# Designing a minibinder for a sugar transporter subunit

A glutamate stands out on one helix of this target, its negative charge set among leucines and an isoleucine. The target is PTS lactose/cellobiose transporter subunit IIA from Lactobacillales, and the binder is a 69-residue miniprotein. All structures and binding outcomes here are computed, not measured.

Target sequence: MNDEQVQTVMSIIINAGEARSKSIEAIESIIKNDKKNCEECLKQAHLSLVEAHNDQTKLICLEANESDVELNLITIHSQDHLMTSLVINDLTQEIVKLTEKVNMLETKLNSKL

Starting binder: MRLRFFPSRRERRRFIRKGLRVIRQALRRADRLARRGRSPERIVLLLILAANKADYVARLAREELAARQ

The predicted pose of the binder on its target:
Amino acid sequence: MNDEQVQTVMSIIINAGEARSKSIEAIESIIKNDKKNCEECLKQAHLSLVEAHNDQTKLICLEANESDVELNLITIHSQDHLMTSLVINDLTQEIVKLTEKVNMLETKLNSKL
Amino acid sequence: MRLRFFPSRRERRRFIRKGLRVIRQALRRADRLARRGRSPERIVLLLILAANKADYVARLAREELAARQ
Repeated sequence: MNDEQVQTVMSIIINAGEARSKSIEAIESIIKNDKKNCEECLKQAHLSLVEAHNDQTKLICLEANESDVELNLITIHSQDHLMTSLVINDLTQEIVKLTEKVNMLETKLNSKL
Repeated sequence: MRLRFFPSRRERRRFIRKGLRVIRQALRRADRLARRGRSPERIVLLLILAANKADYVARLAREELAARQ
């Protein structure tokens, strides 16, 4: 792999990892009923996914138009990180919605006790 | 709470078009390699890249549909 490919692949892994980490932090925050931090983490996760996919576009262009570049397993691995982070982020949005409903019901229950 | 972070529908649509273009480019090369009977491992990579980009483009298209409510 040349230097440009290494930087692109590593950027995908880093940004996918950031998106995954911030997605989980958003869940942790909303469980504590910290809506402000949850929203900030979801925003950061989204921005990291956008960056990872911009880098993936660069990778596709390199791989689609260049036949003599050495194939490397870390390139394939970067796609595993990207895909799993996207799935986790999709599920995070639904988990946040569910948790908000649970928090609301808990508040109503506690007010009756 | 639903968070949509593209500044505009025009920018989201541009990303969709760019994604479709690079998917096509990846599939074209995979097809050329297949016709030559060469580099099956590179065909696998190109298909993985195209599939992952297609999933992202589909997500952007779903965001576009939701924005029309």

That glutamate is the target's E63. The binder's second helix runs past it, supported by the first helix and an N-terminal loop. Each variant mutates the parent sequence, the best binder so far.

## 1. Positions 45 and 56

Does L to F at position 45, with Y to F at position 56, match the parent sequence? Yes, it is predicted to surpass it, and both mutations carry forward.

Binder F45 keeps the leucine's contacts with target E63, L71 and T75 and adds V69. Binder F56 still meets target H53 and now reaches V50 and L86. Both rings plausibly bury more nonpolar surface, though their contributions cannot be separated.

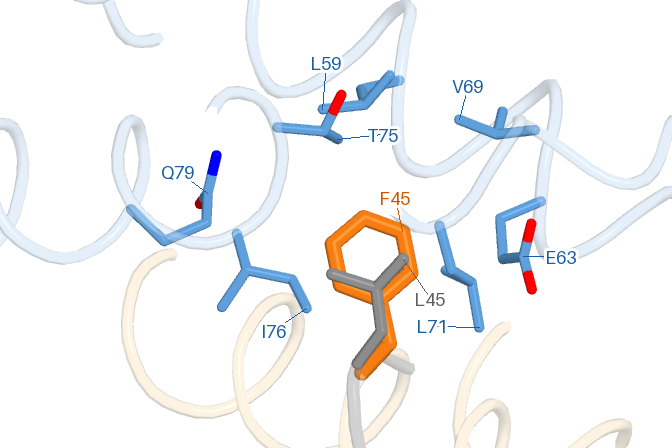
L to F at position 45 near target E63, V69, L71 and T75, with the old side chain gray, the new one orange and target residues blue. These views use one predicted model apiece and draw its polar contacts as dashes; the description keeps to bonds found in a majority of the models.

## 2. Positions 49 and 62

Is L to A at position 49, with R to M at position 62, bad news? Yes, predicted binding is far worse, and no reliable complex emerges.

Binder L49 nestles against target Q56, L59, I60 and Q79, whereas R62 only grazes target D90. Alanine probably leaves a hollow mid-interface, though losing the arginine may also matter.

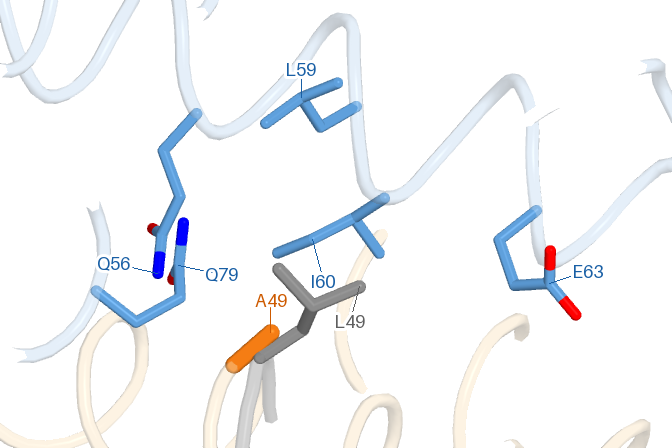
L to A at position 49 near target Q56, L59, I60 and Q79.

## 3. Positions 46 and 49

Would L to N at position 46, with L to M at position 49, be a step backward? No, it is a predicted step forward and becomes the parent sequence.

Binder N46 adds a hydrogen bond to target E63, which leucine could only lean on. Binder M49 keeps the backbone hydrogen bond to target Q56 and packs against L59, I60, E63 and Q79. A polar partner for the carboxylate and a flexible nonpolar filler could each help.

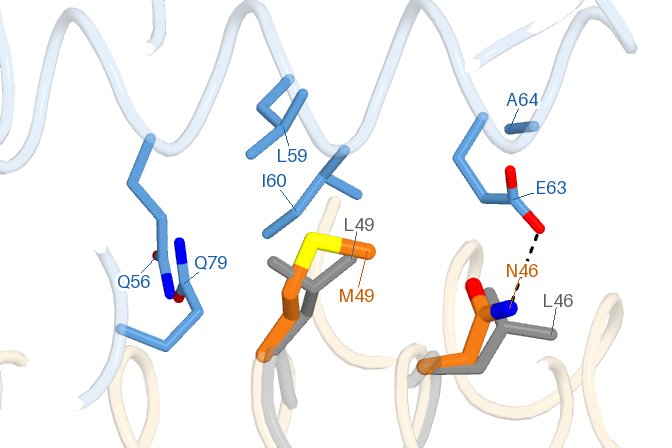
L to N at position 46 and L to M at position 49 near target Q56, L59, I60, E63 and Q79.

## 4. Positions 6 and 42

Can F to I at position 6, with R to M at position 42, equal the parent sequence? No, it falls far short in the prediction.

Binder R42 forms a salt bridge with target E63, hydrogen-bonds to the V69 backbone and touches L71. Methionine retains only packing against E63. Binder residue 6 meanwhile shifts from target V50 to H46. The lost polar bonds are the likelier cause.

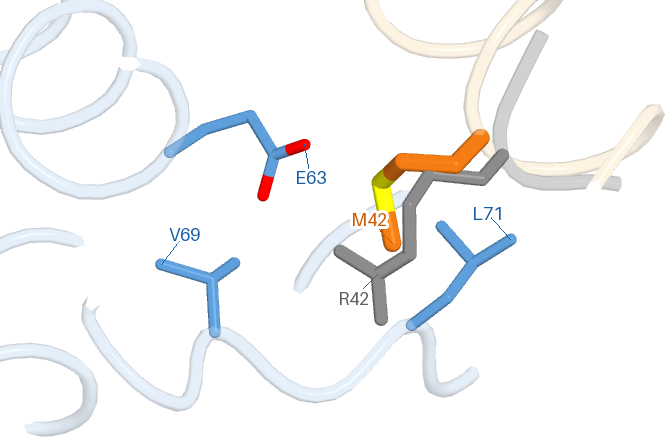
R to M at position 42 near target E63, V69 and L71.

## 5. Positions 5 and 26

Does F to M at position 5, with A to N at position 26, spell trouble? Yes, modelled binding is worse.

Binder M5 meets the same target residues as the phenylalanine: H46, L49 and V50. Binder N26 rests on target I60, which alanine only brushes. The contacts offer no clear explanation, although a polar amide is a poor partner for isoleucine.

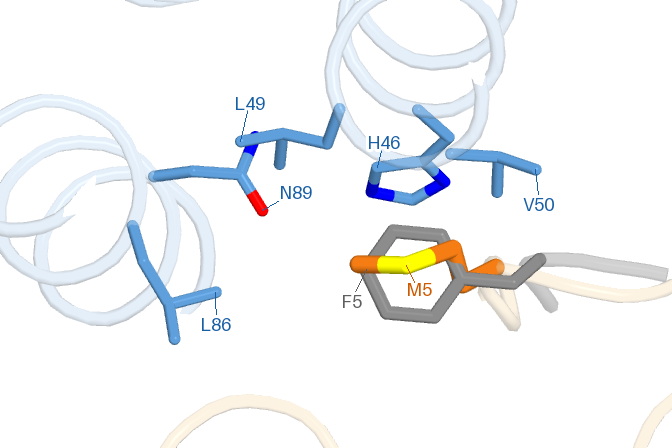
F to M at position 5 near target H46, L49 and V50.

## 6. Positions 46 and 62

Is N to E at position 46, with R to H at position 62, a setback? Yes, a large predicted one, leaving the binder without a dependable placement.

Binder N46 hydrogen-bonds to target E63, so a glutamate here would bring two negative charges together. Repulsion is a reasonable inference, especially as binder R62 has no lasting target contact.

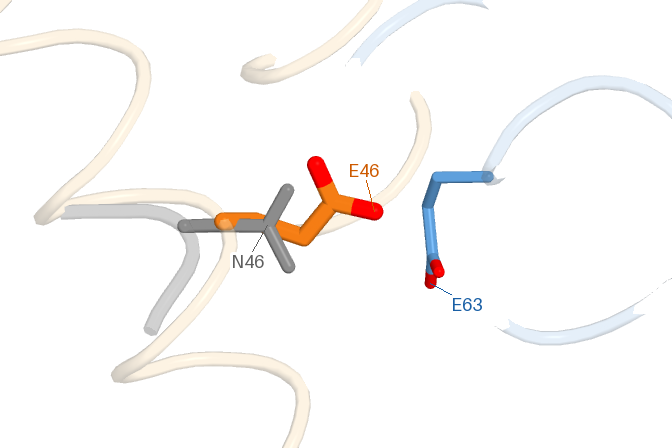
N to E at position 46 near target E63.

## 7. Positions 26 and 29

Does A to V at position 26, with R to V at position 29, clear the bar? It roughly matches the parent sequence in predicted binding, without replacing it.

Binder V29 gives up the arginine's salt bridges to target E63 and E66 and touches A64 instead, while V26 settles against target I60. Either those bridges contribute little or the new packing offsets their loss.

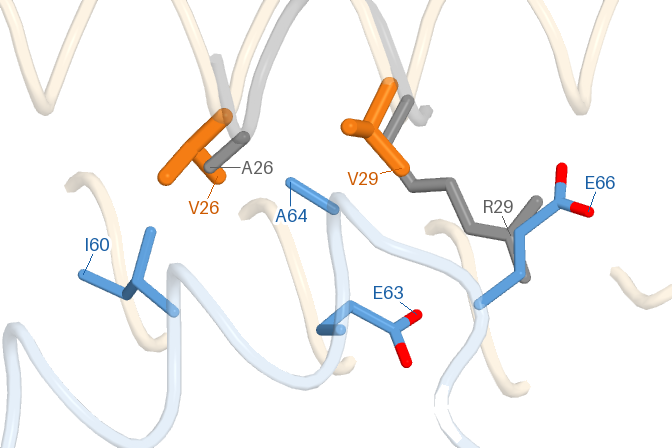
A to V at position 26 and R to V at position 29 near target I60, E63, A64 and E66.

## 8. Positions 48 and 56

Is I to L at position 48, with F to L at position 56, unwelcome? Yes, computed binding is far worse, with no trustworthy docking.

Binder I48 lies against target Q79, and F56 spans target V50, H53 and L86. Both replacements stay nonpolar, which suggests that shape matters: leucine lacks the ring's broad face and branches differently from isoleucine.

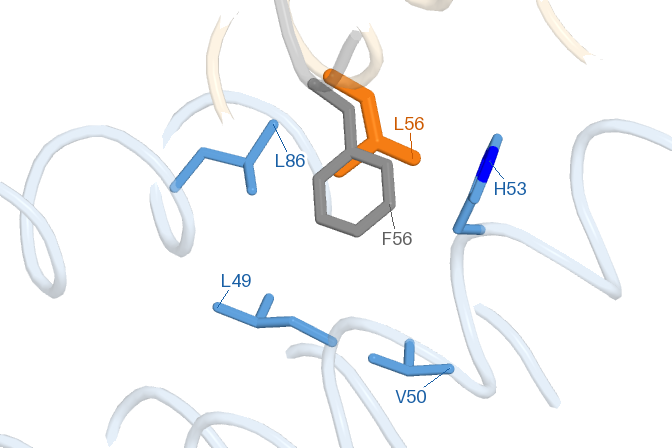
F to L at position 56 near target V50, H53 and L86.

## 9. Positions 45 and 59

Would F to N at position 45, with R to P at position 59, lose ground? Yes, a great deal in the prediction, which finds no convincing complex.

Binder F45 covers target L59, E63, L71 and T75, a largely nonpolar patch ill suited to asparagine. Proline cannot reproduce binder R59's hydrogen bond to target N89 or salt bridge to D90, and it tends to break helices. Either mutation could be responsible.

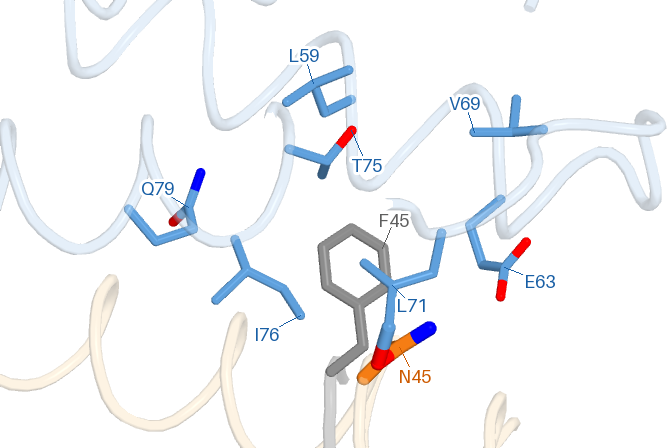
F to N at position 45 near target L59, E63, L71 and T75.

## 10. Positions 48 and 56

Does I to R at position 48, with F to E at position 56, measure up? No, it is predicted to fall far short, and its placement is uncertain.

Charges replace the binder's nonpolar contacts with target Q79 and with V50, H53 and L86. Burying a carboxylate beside valine and leucine means stripping away its water, probably at considerable cost.

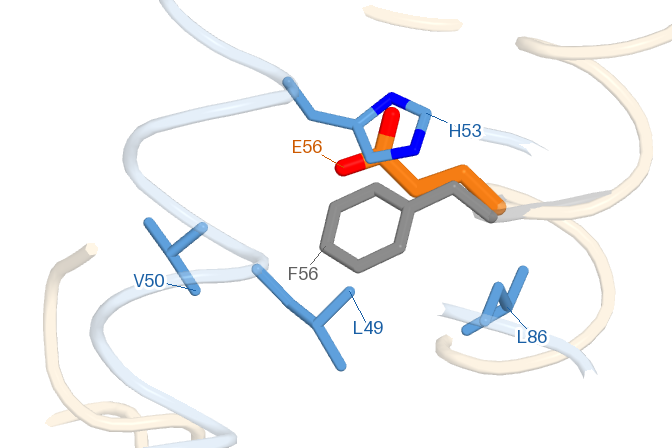
F to E at position 56, laid onto the parent sequence's pose, near target V50, H53 and L86.

## 11. Positions 41 and 53

Is E to K at position 41, with K to I at position 53, bad news? Yes, expected binding is far worse, and no clear binding arrangement appears.

Binder K53 hydrogen-bonds to target H53, Q56 and T57, which an isoleucine side chain cannot do. That seems the larger loss, although the charge reversal at binder position 41, beside target L71, may contribute.

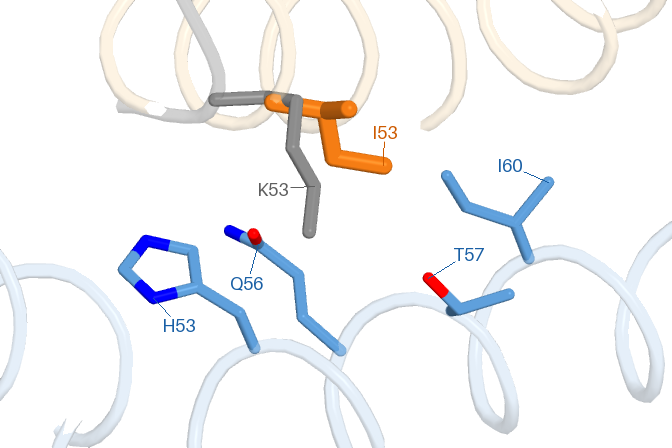
K to I at position 53 near target H53, Q56 and T57.

## 12. Positions 5 and 53

Would F to V at position 5, with K to Q at position 53, be a step backward? Yes, predicted binding worsens.

Binder Q53 still hydrogen-bonds to target T57 and the H53 backbone, but loses the bonds to Q56 and the H53 side chain. Binder V5 keeps target H46 and trades L49 and V50 for L47. Glutamine seems a partial substitute for lysine, though the smaller loop residue may share the blame.

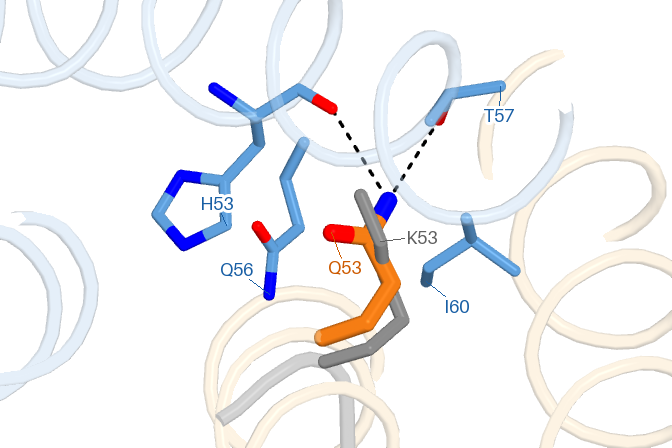
K to Q at position 53 near target H53, Q56 and T57.

## 13. Positions 26 and 62

Can A to Y at position 26, with R to N at position 62, hold level? No, it falls far behind in the prediction, with no credible complex.

Binder A26 just reaches target I60, and valine fits there, but tyrosine may be too bulky. Binder R62 has no persistent contact, yet all three variants replacing it fare very poorly, so an indirect role remains possible.

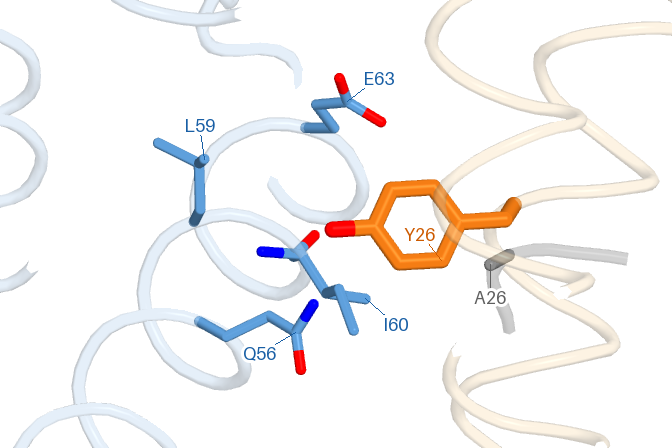
A to Y at position 26 near target L59, I60 and E63.

## 14. Positions 42 and 59

Does R to D at position 42, with R to N at position 59, hurt? Yes, predicted binding is far worse, and the binder finds no secure position.

These binder arginines form salt bridges at opposite ends of the second helix, R42 with target E63 and R59 with D90. Both charges are removed, and aspartate may also repel E63.

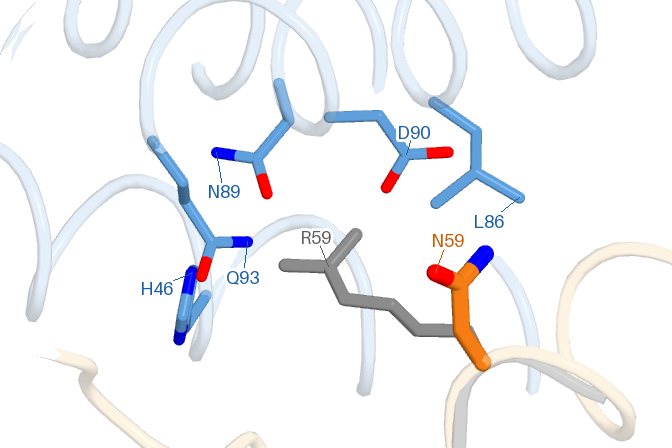
R to N at position 59 near target L86, N89 and D90.

## 15. Positions 48 and 59

Is I to L at position 48, with R to N at position 59, a retreat? Yes, a large one in modelled binding.

Binder L48 loses steady contact with target Q79. Binder N59 merely skims target L86 and D90, without the arginine's hydrogen bond to N89 or its salt bridge. A complex is still predicted, suggesting that the partner mutations at positions 56 and 42 add to the damage in variants 8 and 14.

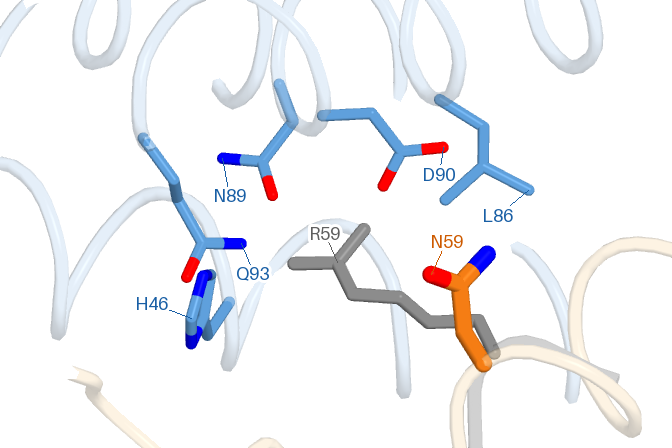
R to N at position 59 near target L86, N89 and D90.

## 16. Positions 22 and 25

Does V to A at position 22, with Q to L at position 25, clear the bar? Yes, it is predicted to surpass the parent sequence, and both mutations stay.

Binder L25 packs against target A64, which glutamine only grazes, while A22 has less contact with target I60 than valine does. In the loop, binder F5 gains a backbone hydrogen bond to target H46 but leaves L49 and V50. Better nonpolar packing or a small shift in fit could explain the gain.

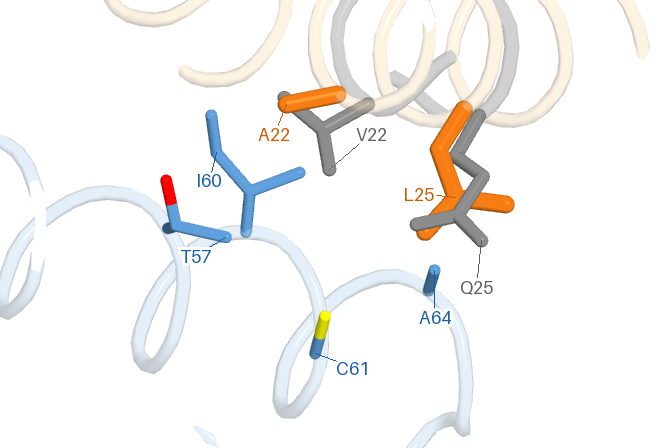
V to A at position 22 and Q to L at position 25 near target T57, I60, C61 and A64.

## What this target wants

Variant 16 is the best overall, with a confidently modelled interface and far better predicted binding than the start. It carries the mutations from variants 1, 3 and 16.

Final binder: MRLRFFPSRRERRRFIRKGLRAIRLALRRADRLARRGRSPERIVFNLIMAANKADFVARLAREELAARQ

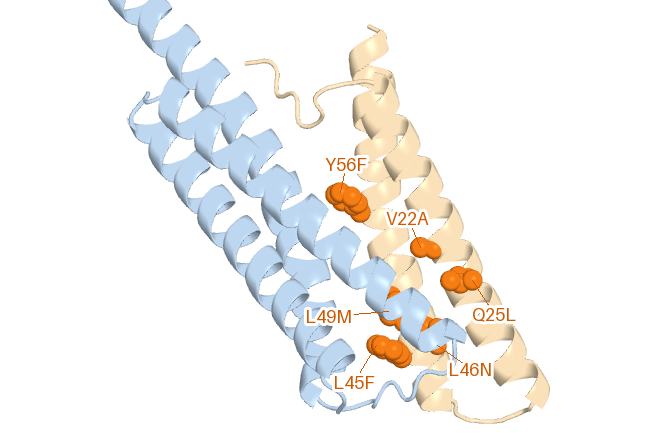
The whole final complex, target pale blue and binder pale orange, with side chains that differ from the start as orange spheres.

Because mutations come in pairs, preferences at single positions are inferences. The predictions favor a nonpolar framework on the binder's second helix: F45 over target L59, L71 and T75, I48 against Q79, M49 beside L59 and I60, and F56 across V50, H53 and L86.

They also favor well-placed polar side chains: binder R42 and N46 for target E63, K53 for H53, Q56 and T57, and R59 for N89 and D90. On the first helix, A22 with L25 does well, and R29 appears replaceable alongside V26. Keeping F5, F6 and R62 is the cautious choice.

The predictions argue against acidic residues facing E63, small or charged replacements in the nonpolar framework, a bulky ring at position 26, and loss of the positive charges at positions 42, 53 and 59.